# Fitting a minibinder to a chaperone from a viral metagenome

How does a small protein hold on to a surface that is oily, charged and rich in backbone hydrogen-bonding groups all at once? This site, on a chaperone from a viral metagenome, poses that problem. A strand bearing methionine and tryptophan lies among aromatic rings, lysines and an arginine, and each kind of group calls for a different partner.

The target sequence, which may be one domain of the protein: MRKVGGSSSSRRSAAGSSYSSRGTASLRHLPNGVFIQLEAPYNVAFQEEFKKSIISKKRMWDANDKSWYVVKDQFDKLCHLLDKFYDEVLLLDFPKNEVAEDAWSKLWLLPGAPLEVVRATYKALAMLYHPDRGGDDAVMKLINGAYKEILGELVNGDT

The starting minibinder, 65 residues long: QPPPVDVSKEMRESFEKYQKENPHEFDKDDLVIYNFEGQDYLIDHDENGEPLYYPLEYLEYFLNQ

This is the structural model for those sequences.
Amino acid sequence: MRKVGGSSSSRRSAAGSSYSSRGTASLRHLPNGVFIQLEAPYNVAFQEEFKKSIISKKRMWDANDKSWYVVKDQFDKLCHLLDKFYDEVLLLDFPKNEVAEDAWSKLWLLPGAPLEVVRATYKALAMLYHPDRGGDDAVMKLINGAYKEILGELVNGDT
Amino acid sequence: QPPPVDVSKEMRESFEKYQKENPHEFDKDDLVIYNFEGQDYLIDHDENGEPLYYPLEYLEYFLNQ
Repeated sequence: MRKVGGSSSSRRSAAGSSYSSRGTASLRHLPNGVFIQLEAPYNVAFQEEFKKSIISKKRMWDANDKSWYVVKDQFDKLCHLLDKFYDEVLLLDFPKNEVAEDAWSKLWLLPGAPLEVVRATYKALAMLYHPDRGGDDAVMKLINGAYKEILGELVNGDT
Repeated sequence: QPPPVDVSKEMRESFEKYQKENPHEFDKDDLVIYNFEGQDYLIDHDENGEPLYYPLEYLEYFLNQ
């Protein structure tokens, strides 16, 4: 007459692991180096397509901040992938299209970079794209125009 | 190709515990940055799925062709 008294009460969560929200991914532009930081809620379908589309030498997982670091040349592909799997994609610290397209992005800079950084970057780009080194004259003109425009902004901002 | 380095038993157990507890974050084909006691390591896996440990300064080697 001894009752085997295993009371096991387990409550399963009613929803299991299914949430209807697809969530928000974010891409952060990093001013130094060759990476974009991707933070996104886990999504198995995204992970499968992400690793299929972006080869392993173009991505790494940082366990410290739970982020992917993806080489910048993958940006367009990464945006297309994220749009498929997430409700929202935030672009953080990217240069504004209008400003970035005109001056700061032509020099690979964030707006407001210190003048010494602007000058150093211009000199490096001018050496790389100089016609004497086989550079494209159109690229050189864009670099020169961007440098001149940024210098004008910095001088006018000092009133 | 620079060789992997030996790490302490505590470091290996720390990463293996992390991997076991987070099985969906990465797989054996992914390069991982992992901090242990203030030191960053690069972690790859061999063909058998066993971790290979590298100093962080080797990152440029892994990004090159």

All structures and binding effects described here are computed, not measured.

At the start, binder Leu31 and Ile33 form backbone hydrogen bonds with the target strand at Trp61 and Ala63. An acidic binder loop faces target Lys51, Arg59 and Lys66, and the binder's tail rests on target Phe35. Each variant is made from, and compared with, the best design so far, called the reference. All replacements are in the binder.

## Leucine 63 to isoleucine

What does leucine 63 to isoleucine do to binding? It has essentially no predicted effect. Both side chains lie against target Phe35 from the binder's tail, so moving the branch point preserves the hydrophobic contact. The starting design remains the reference.

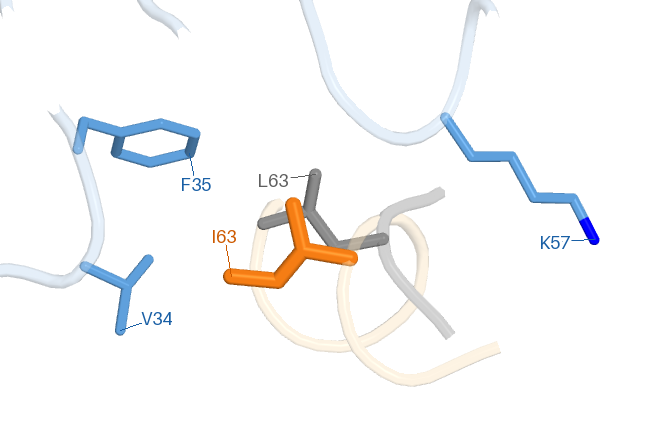
Leucine 63 to isoleucine, with the old side chain gray, the new one orange, and target Val34, Phe35 and Lys57 blue. The close-ups each come from a single predicted structure, whose polar contacts are dashed; only those that persist from model to model count as bonds in the text.

## Leucine 63 to glutamine

Will the target be bound less tightly after leucine 63 to glutamine? No, about equally tightly, according to the prediction. Glutamine also rests on target Phe35, perhaps using its methylene groups to supply some of leucine's nonpolar surface. The reference is unchanged.

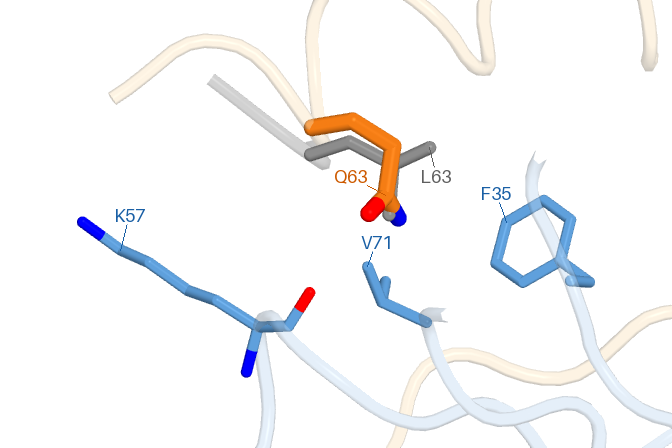
Leucine 63 to glutamine, beside target Phe35, Lys57 and Val71.

## Isoleucine 33 to leucine

Does isoleucine 33 to leucine damage binding? It doesn't; predicted binding improves greatly. In the binder's first strand, either residue touches target Met60 and Asp62 and makes backbone hydrogen bonds with target Trp61 and Ala63.

Elsewhere, binder Glu25 settles against target Lys66, while binder Asp40 loses its hydrogen bond to target Asn64 and binder Leu59 leaves target Met60. Leucine branches farther from the backbone and may fit better, though the contacts alone do not explain the gain. This variant becomes the reference.

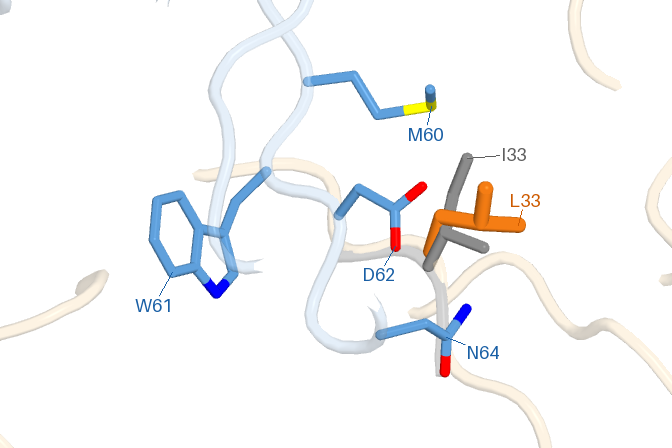
Isoleucine 33 to leucine, with target Met60, Trp61, Asp62 and Asn64.

## Leucine 63 to isoleucine, with Leu33 present

Is leucine 63 to isoleucine now a gain, a loss or a wash? A predicted gain. The side chain still meets target Phe35, but neighboring binder Asn64 now lies against target Lys57, pairs with its backbone, and makes another backbone hydrogen bond to target Lys58. Since the same replacement is neutral in the starting design, its value appears to depend on position 33. Ile63 joins Leu33 in the reference.

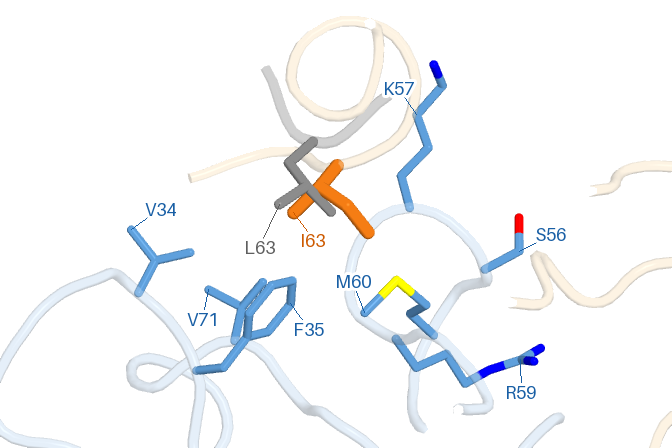
Leucine 63 to isoleucine, among target residues including Phe35, Lys57 and Met60.

## Tyrosine 34 to phenylalanine and leucine 59 to alanine

Do tyrosine 34 to phenylalanine and leucine 59 to alanine together help, hurt or change nothing? They hurt predicted binding badly. In the binder's first strand, Tyr34 rests on target Ala63, whereas phenylalanine, lacking the hydroxyl, only grazes target Ala63 and Asn64. In the tail, alanine gives up leucine's contact with target Phe35. Either loss could be responsible, and neither replacement is kept.

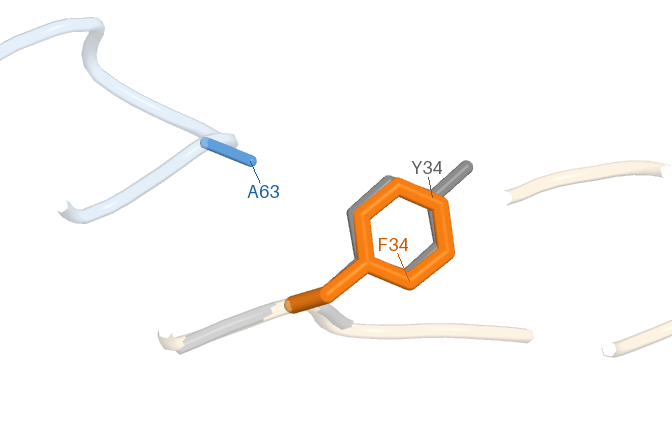
Tyrosine 34 to phenylalanine near target Ala63, with the old binder laid onto the new pose.

## Leucine 31 to lysine

Can you change leucine 31 to lysine without worrying about binding? No, binding is expected to drop sharply. This loop position keeps its backbone hydrogen bond to target Trp61 but stops covering target Met60, plausibly because a charged side chain is a poor partner for methionine. Binder Val32 also parts from target Trp61, and binder Asn64 from target Lys57. Leu31 stays.

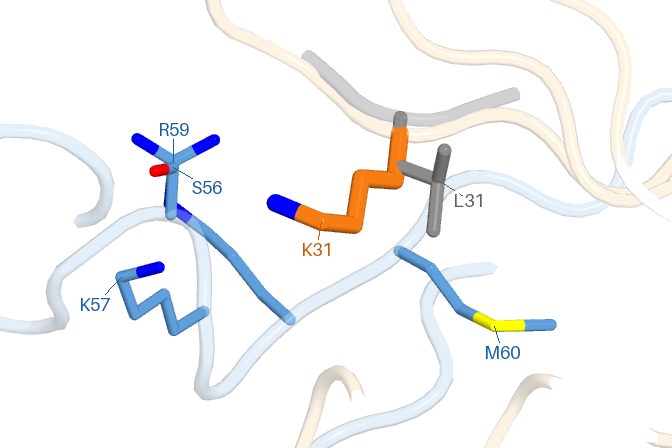
Leucine 31 to lysine, with target Ser56, Lys57, Arg59 and Met60.

## Asparagine 22 to tryptophan

How does asparagine 22 to tryptophan affect binding? It severely impairs it in the model. The loop asparagine hydrogen-bonds to target Lys66, while tryptophan merely leans on it. Binder Glu25 loses its salt bridge to that lysine, though it gains a backbone hydrogen bond to target Lys51, and the tail's backbone bond to target Lys57 disappears. The bulky ring probably disturbs the polar contacts around target Lys66. Asn22 is retained.

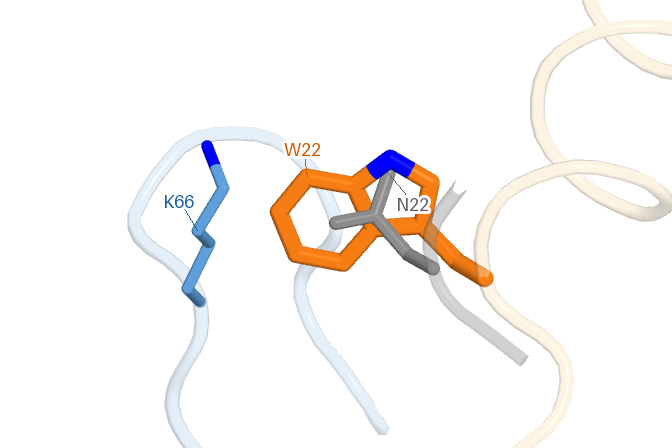
Asparagine 22 to tryptophan, beside target Lys66.

## Aspartate 30 to lysine

Will the target be held less tightly after aspartate 30 to lysine? Yes, far less tightly, by prediction. This loop aspartate forms salt bridges with target Lys51 and Arg59 and sits against target Trp68. With lysine, the binder cannot be placed reliably, so its new contacts are unknown. Repulsion between positive charges is the likely cause, and the variant is discarded.

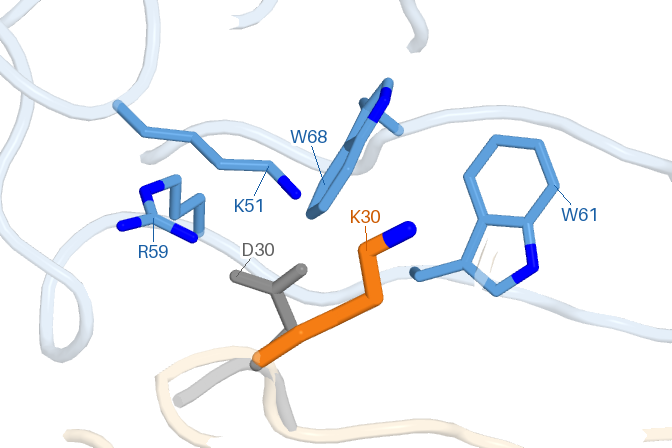
Aspartate 30 to lysine, laid onto the earlier design's pose, with target Lys51, Arg59, Trp61 and Trp68.

## Leucine 33 to tryptophan

Does leucine 33 to tryptophan harm binding? It does; predicted binding suffers greatly. Leucine's side-chain and backbone contacts with the target strand vanish, tryptophan finds no lasting partner, and the binder shifts. Also lost are the salt bridge to target Lys66, binder Val32's contact with target Trp61, and the tail's backbone bond to target Lys57. The ring seems too large for this spot, and the reference keeps Leu33.

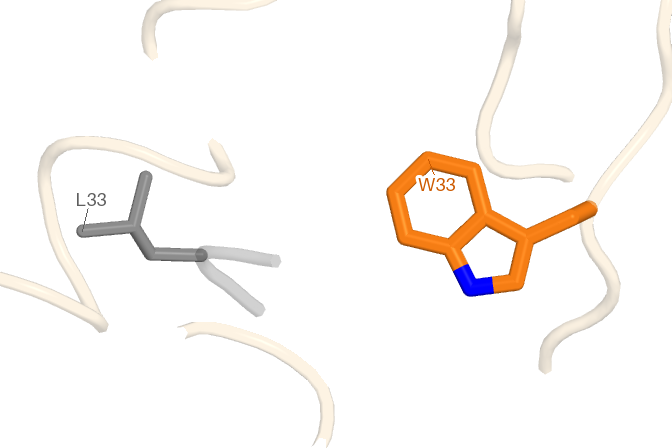
Leucine 33 to tryptophan, with the old binder laid onto the new pose.

## Phenylalanine 26 to alanine and aspartate 44 to threonine

Phenylalanine 26 to alanine with aspartate 44 to threonine: gain, loss or wash? A computed gain. In the binder's loop, alanine still touches target Trp61, as phenylalanine does. Position 44, in the binder's second strand, has no persistent target contact with either residue, and binder Tyr34 loses its contact with target Ala63. These contacts do not explain the improvement, and neither replacement can be credited alone. Both enter the reference.

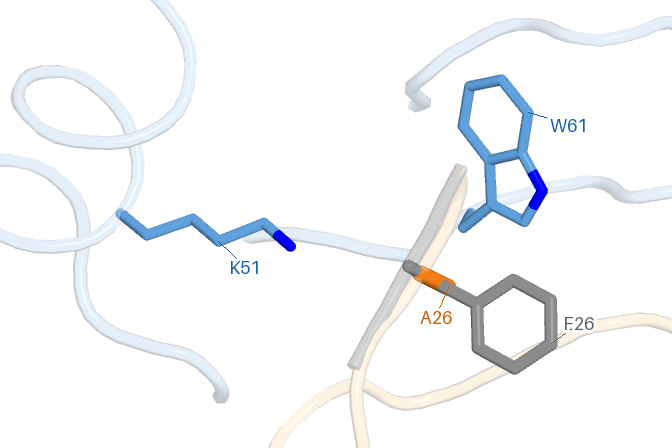
Phenylalanine 26 to alanine, with target Lys51 and Trp61.

## Aspartate 29 to proline

Is aspartate 29 to proline helpful, harmful or neutral? Harmful to predicted binding. The loop aspartate only brushes target Ser56, and proline makes no stable contact. Neighboring binder Asp30 comes away from target Trp68, suggesting that proline's rigid backbone bends the loop unfavorably. Binder Asn22 gains a hydrogen bond to target Lys66 and binder Tyr34 returns to target Ala63, but the reference stands.

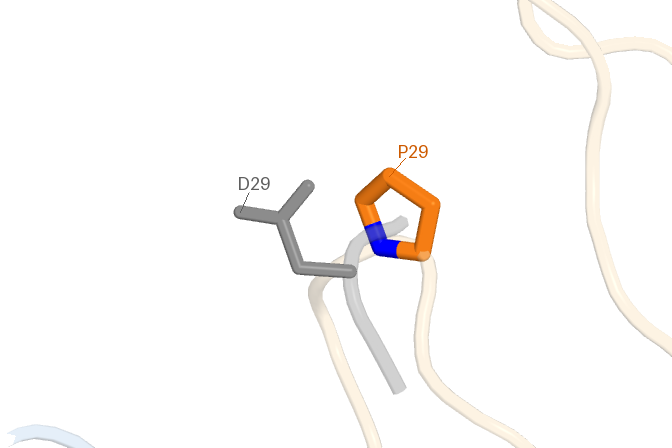
A close-up of aspartate 29 to proline.

## Asparagine 35 to serine and isoleucine 63 to glutamine

Can you combine asparagine 35 to serine with isoleucine 63 to glutamine and keep binding? No, a large drop is predicted. In the first strand, serine keeps the backbone hydrogen bond to target Asn64 and adds another hydrogen bond to it. Glutamine still touches target Phe35, but the binder's own Asn64 loses its hold on target Lys57 and Lys58. A loosened tail may be the cause, though the two replacements cannot be separated. Neither is kept.

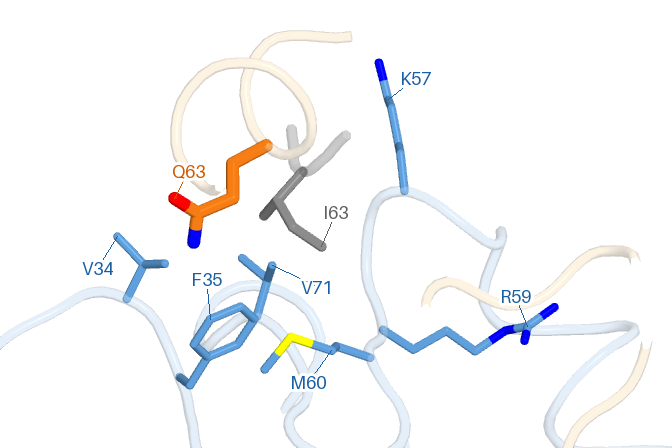
Isoleucine 63 to glutamine, among target residues including Phe35, Lys57 and Met60.

## Leucine 33 to isoleucine

What does returning leucine 33 to isoleucine do to binding? It impairs predicted binding. The contacts with target Met60 through Ala63 persist, while binder Leu59 gains contact with target Met60 and binder Asn64 with target Lys58. The contacts do not account for the decline, but leucine is now preferred in two backgrounds, which points to side-chain shape. Leu33 remains.

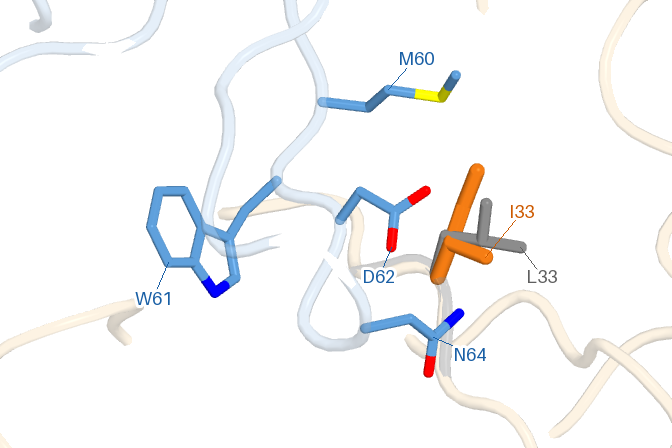
Leucine 33 to isoleucine, with target Met60, Trp61, Asp62 and Asn64.

## Asparagine 35 to serine and isoleucine 63 to methionine

Will the target be bound less tightly after asparagine 35 to serine and isoleucine 63 to methionine? Yes, much less tightly in the model. Serine again adds a hydrogen bond to target Asn64. Methionine reaches beyond target Phe35 to target Lys58, Arg59, Met60 and Val155, and other binder residues pick up target Ala63, Tyr147 and Leu151.

However, binder Leu59 leaves target Phe35 and binder Asn64 leaves target Lys57, so the wider footprint may cost the tail its seating. Both variants containing Ser35 fare poorly, but neither isolates it. The reference is unchanged.

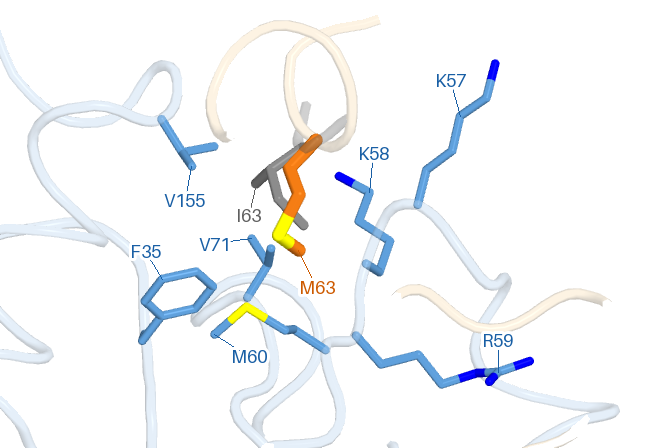
Isoleucine 63 to methionine near target Phe35, Lys58, Arg59, Met60 and Val155, with the old binder laid onto the new pose.

## Glutamate 25 to aspartate

Does glutamate 25 to aspartate weaken binding? It doesn't; predicted binding is about the same. The shorter loop residue no longer lies along target Lys66, but keeps the salt bridge to it and the contact with target Trp61. Binder Asn22 and His24 gain hydrogen bonds to target Lys66 and Tyr42 respectively. Either acid seems adequate, and the reference retains Glu25.

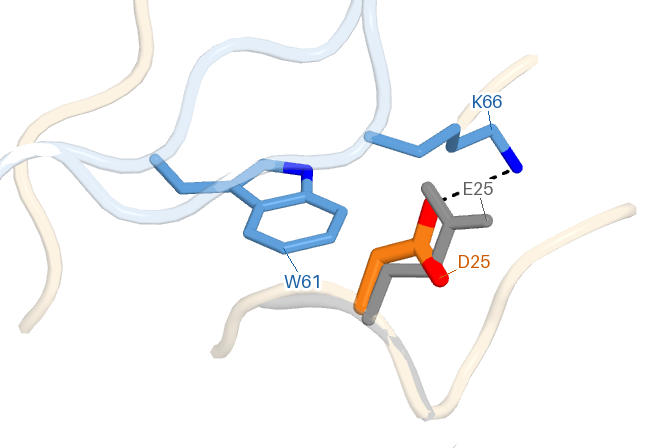
Glutamate 25 to aspartate, with target Trp61 and Lys66.

## Histidine 24 to methionine and glutamate 25 to phenylalanine

Is histidine 24 to methionine plus glutamate 25 to phenylalanine a gain, a loss or a wash? A large predicted loss. In the reference loop, His24 touches target Tyr42, and Glu25 touches target Trp61 and pairs with target Lys66. The variant yields no trustworthy binding arrangement. Removing the negative charge is a plausible cause, although losing histidine may also matter. Both replacements are dropped.

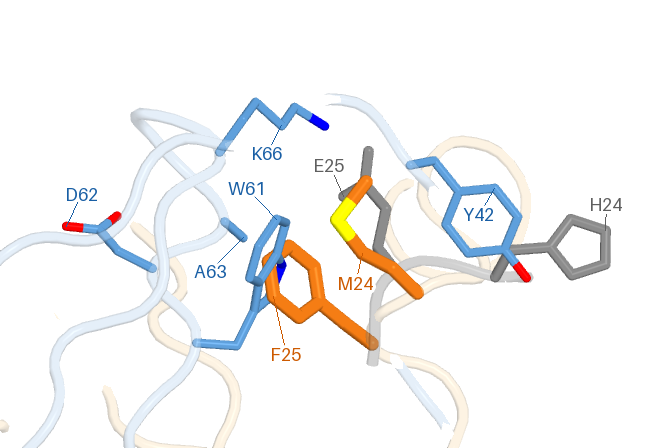
Histidine 24 to methionine and glutamate 25 to phenylalanine, laid onto the earlier design's pose, near target Tyr42, Trp61 and Lys66.

## Aspartate 30 to leucine

Does aspartate 30 to leucine help, hurt or make no difference? It hurts predicted binding greatly. Leucine preserves the contact with target Trp68 but cannot form salt bridges with target Lys51 and Arg59. A new hydrogen bond from binder Glu25 to target Trp61 does not compensate. Together with the lysine variant, this suggests that the negative charge itself matters. Asp30 stays.

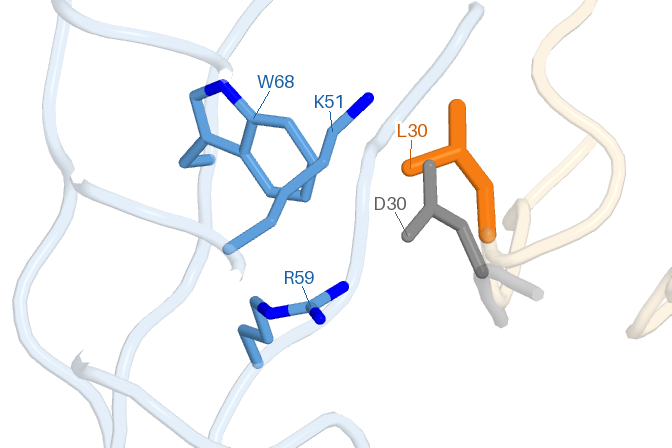
Aspartate 30 to leucine, with target Lys51, Arg59 and Trp68.

## What this target wants from a binder

The best design carries isoleucine 33 to leucine, leucine 63 to isoleucine, phenylalanine 26 to alanine and aspartate 44 to threonine. It is predicted to bind far better than the start, and its interface is modelled with confidence.

Its sequence: QPPPVDVSKEMRESFEKYQKENPHEADKDDLVLYNFEGQDYLITHDENGEPLYYPLEYLEYFINQ

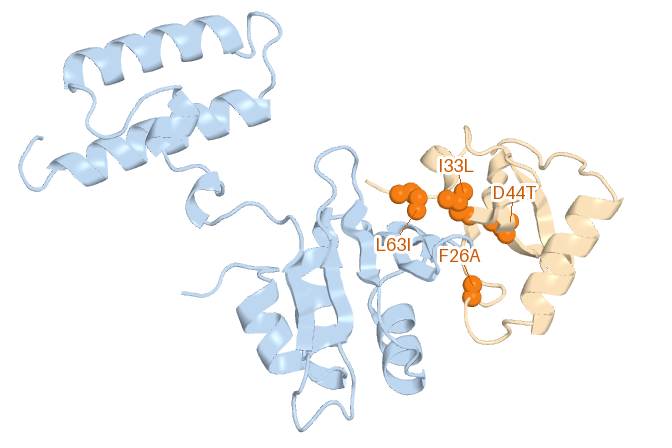
The whole final complex, with the target pale blue, the binder pale orange, and side chains that differ from the start as orange spheres.

The predictions favor a binder whose backbone pairs with target Trp61 and Ala63, with leucines at binder positions 31 and 33 covering target Met60. Shape appears to count at 33, where isoleucine does worse and tryptophan far worse. Lysine at 31 is also best avoided.

In the binder's loop, they favor aspartate at 30, facing target Lys51 and Arg59, and either acid at 25, facing target Lys66. Lysine or leucine at 30, proline at 29, tryptophan at 22 and the hydrophobic pair at 24 and 25 are all disfavored. Alanine suffices at 26, at least alongside Thr44.

In the binder's tail, they favor hydrophobic Leu59 and Ile63 against target Phe35, with the backbone of binder Asn64 bonded to target Lys57 and Lys58. The evidence for binder Leu59, Tyr34 and Asn35 comes only from paired replacements, so keeping them is the cautious choice. Added contacts are disfavored when they come at the expense of the strand pairing, the salt bridges or the tail's hold.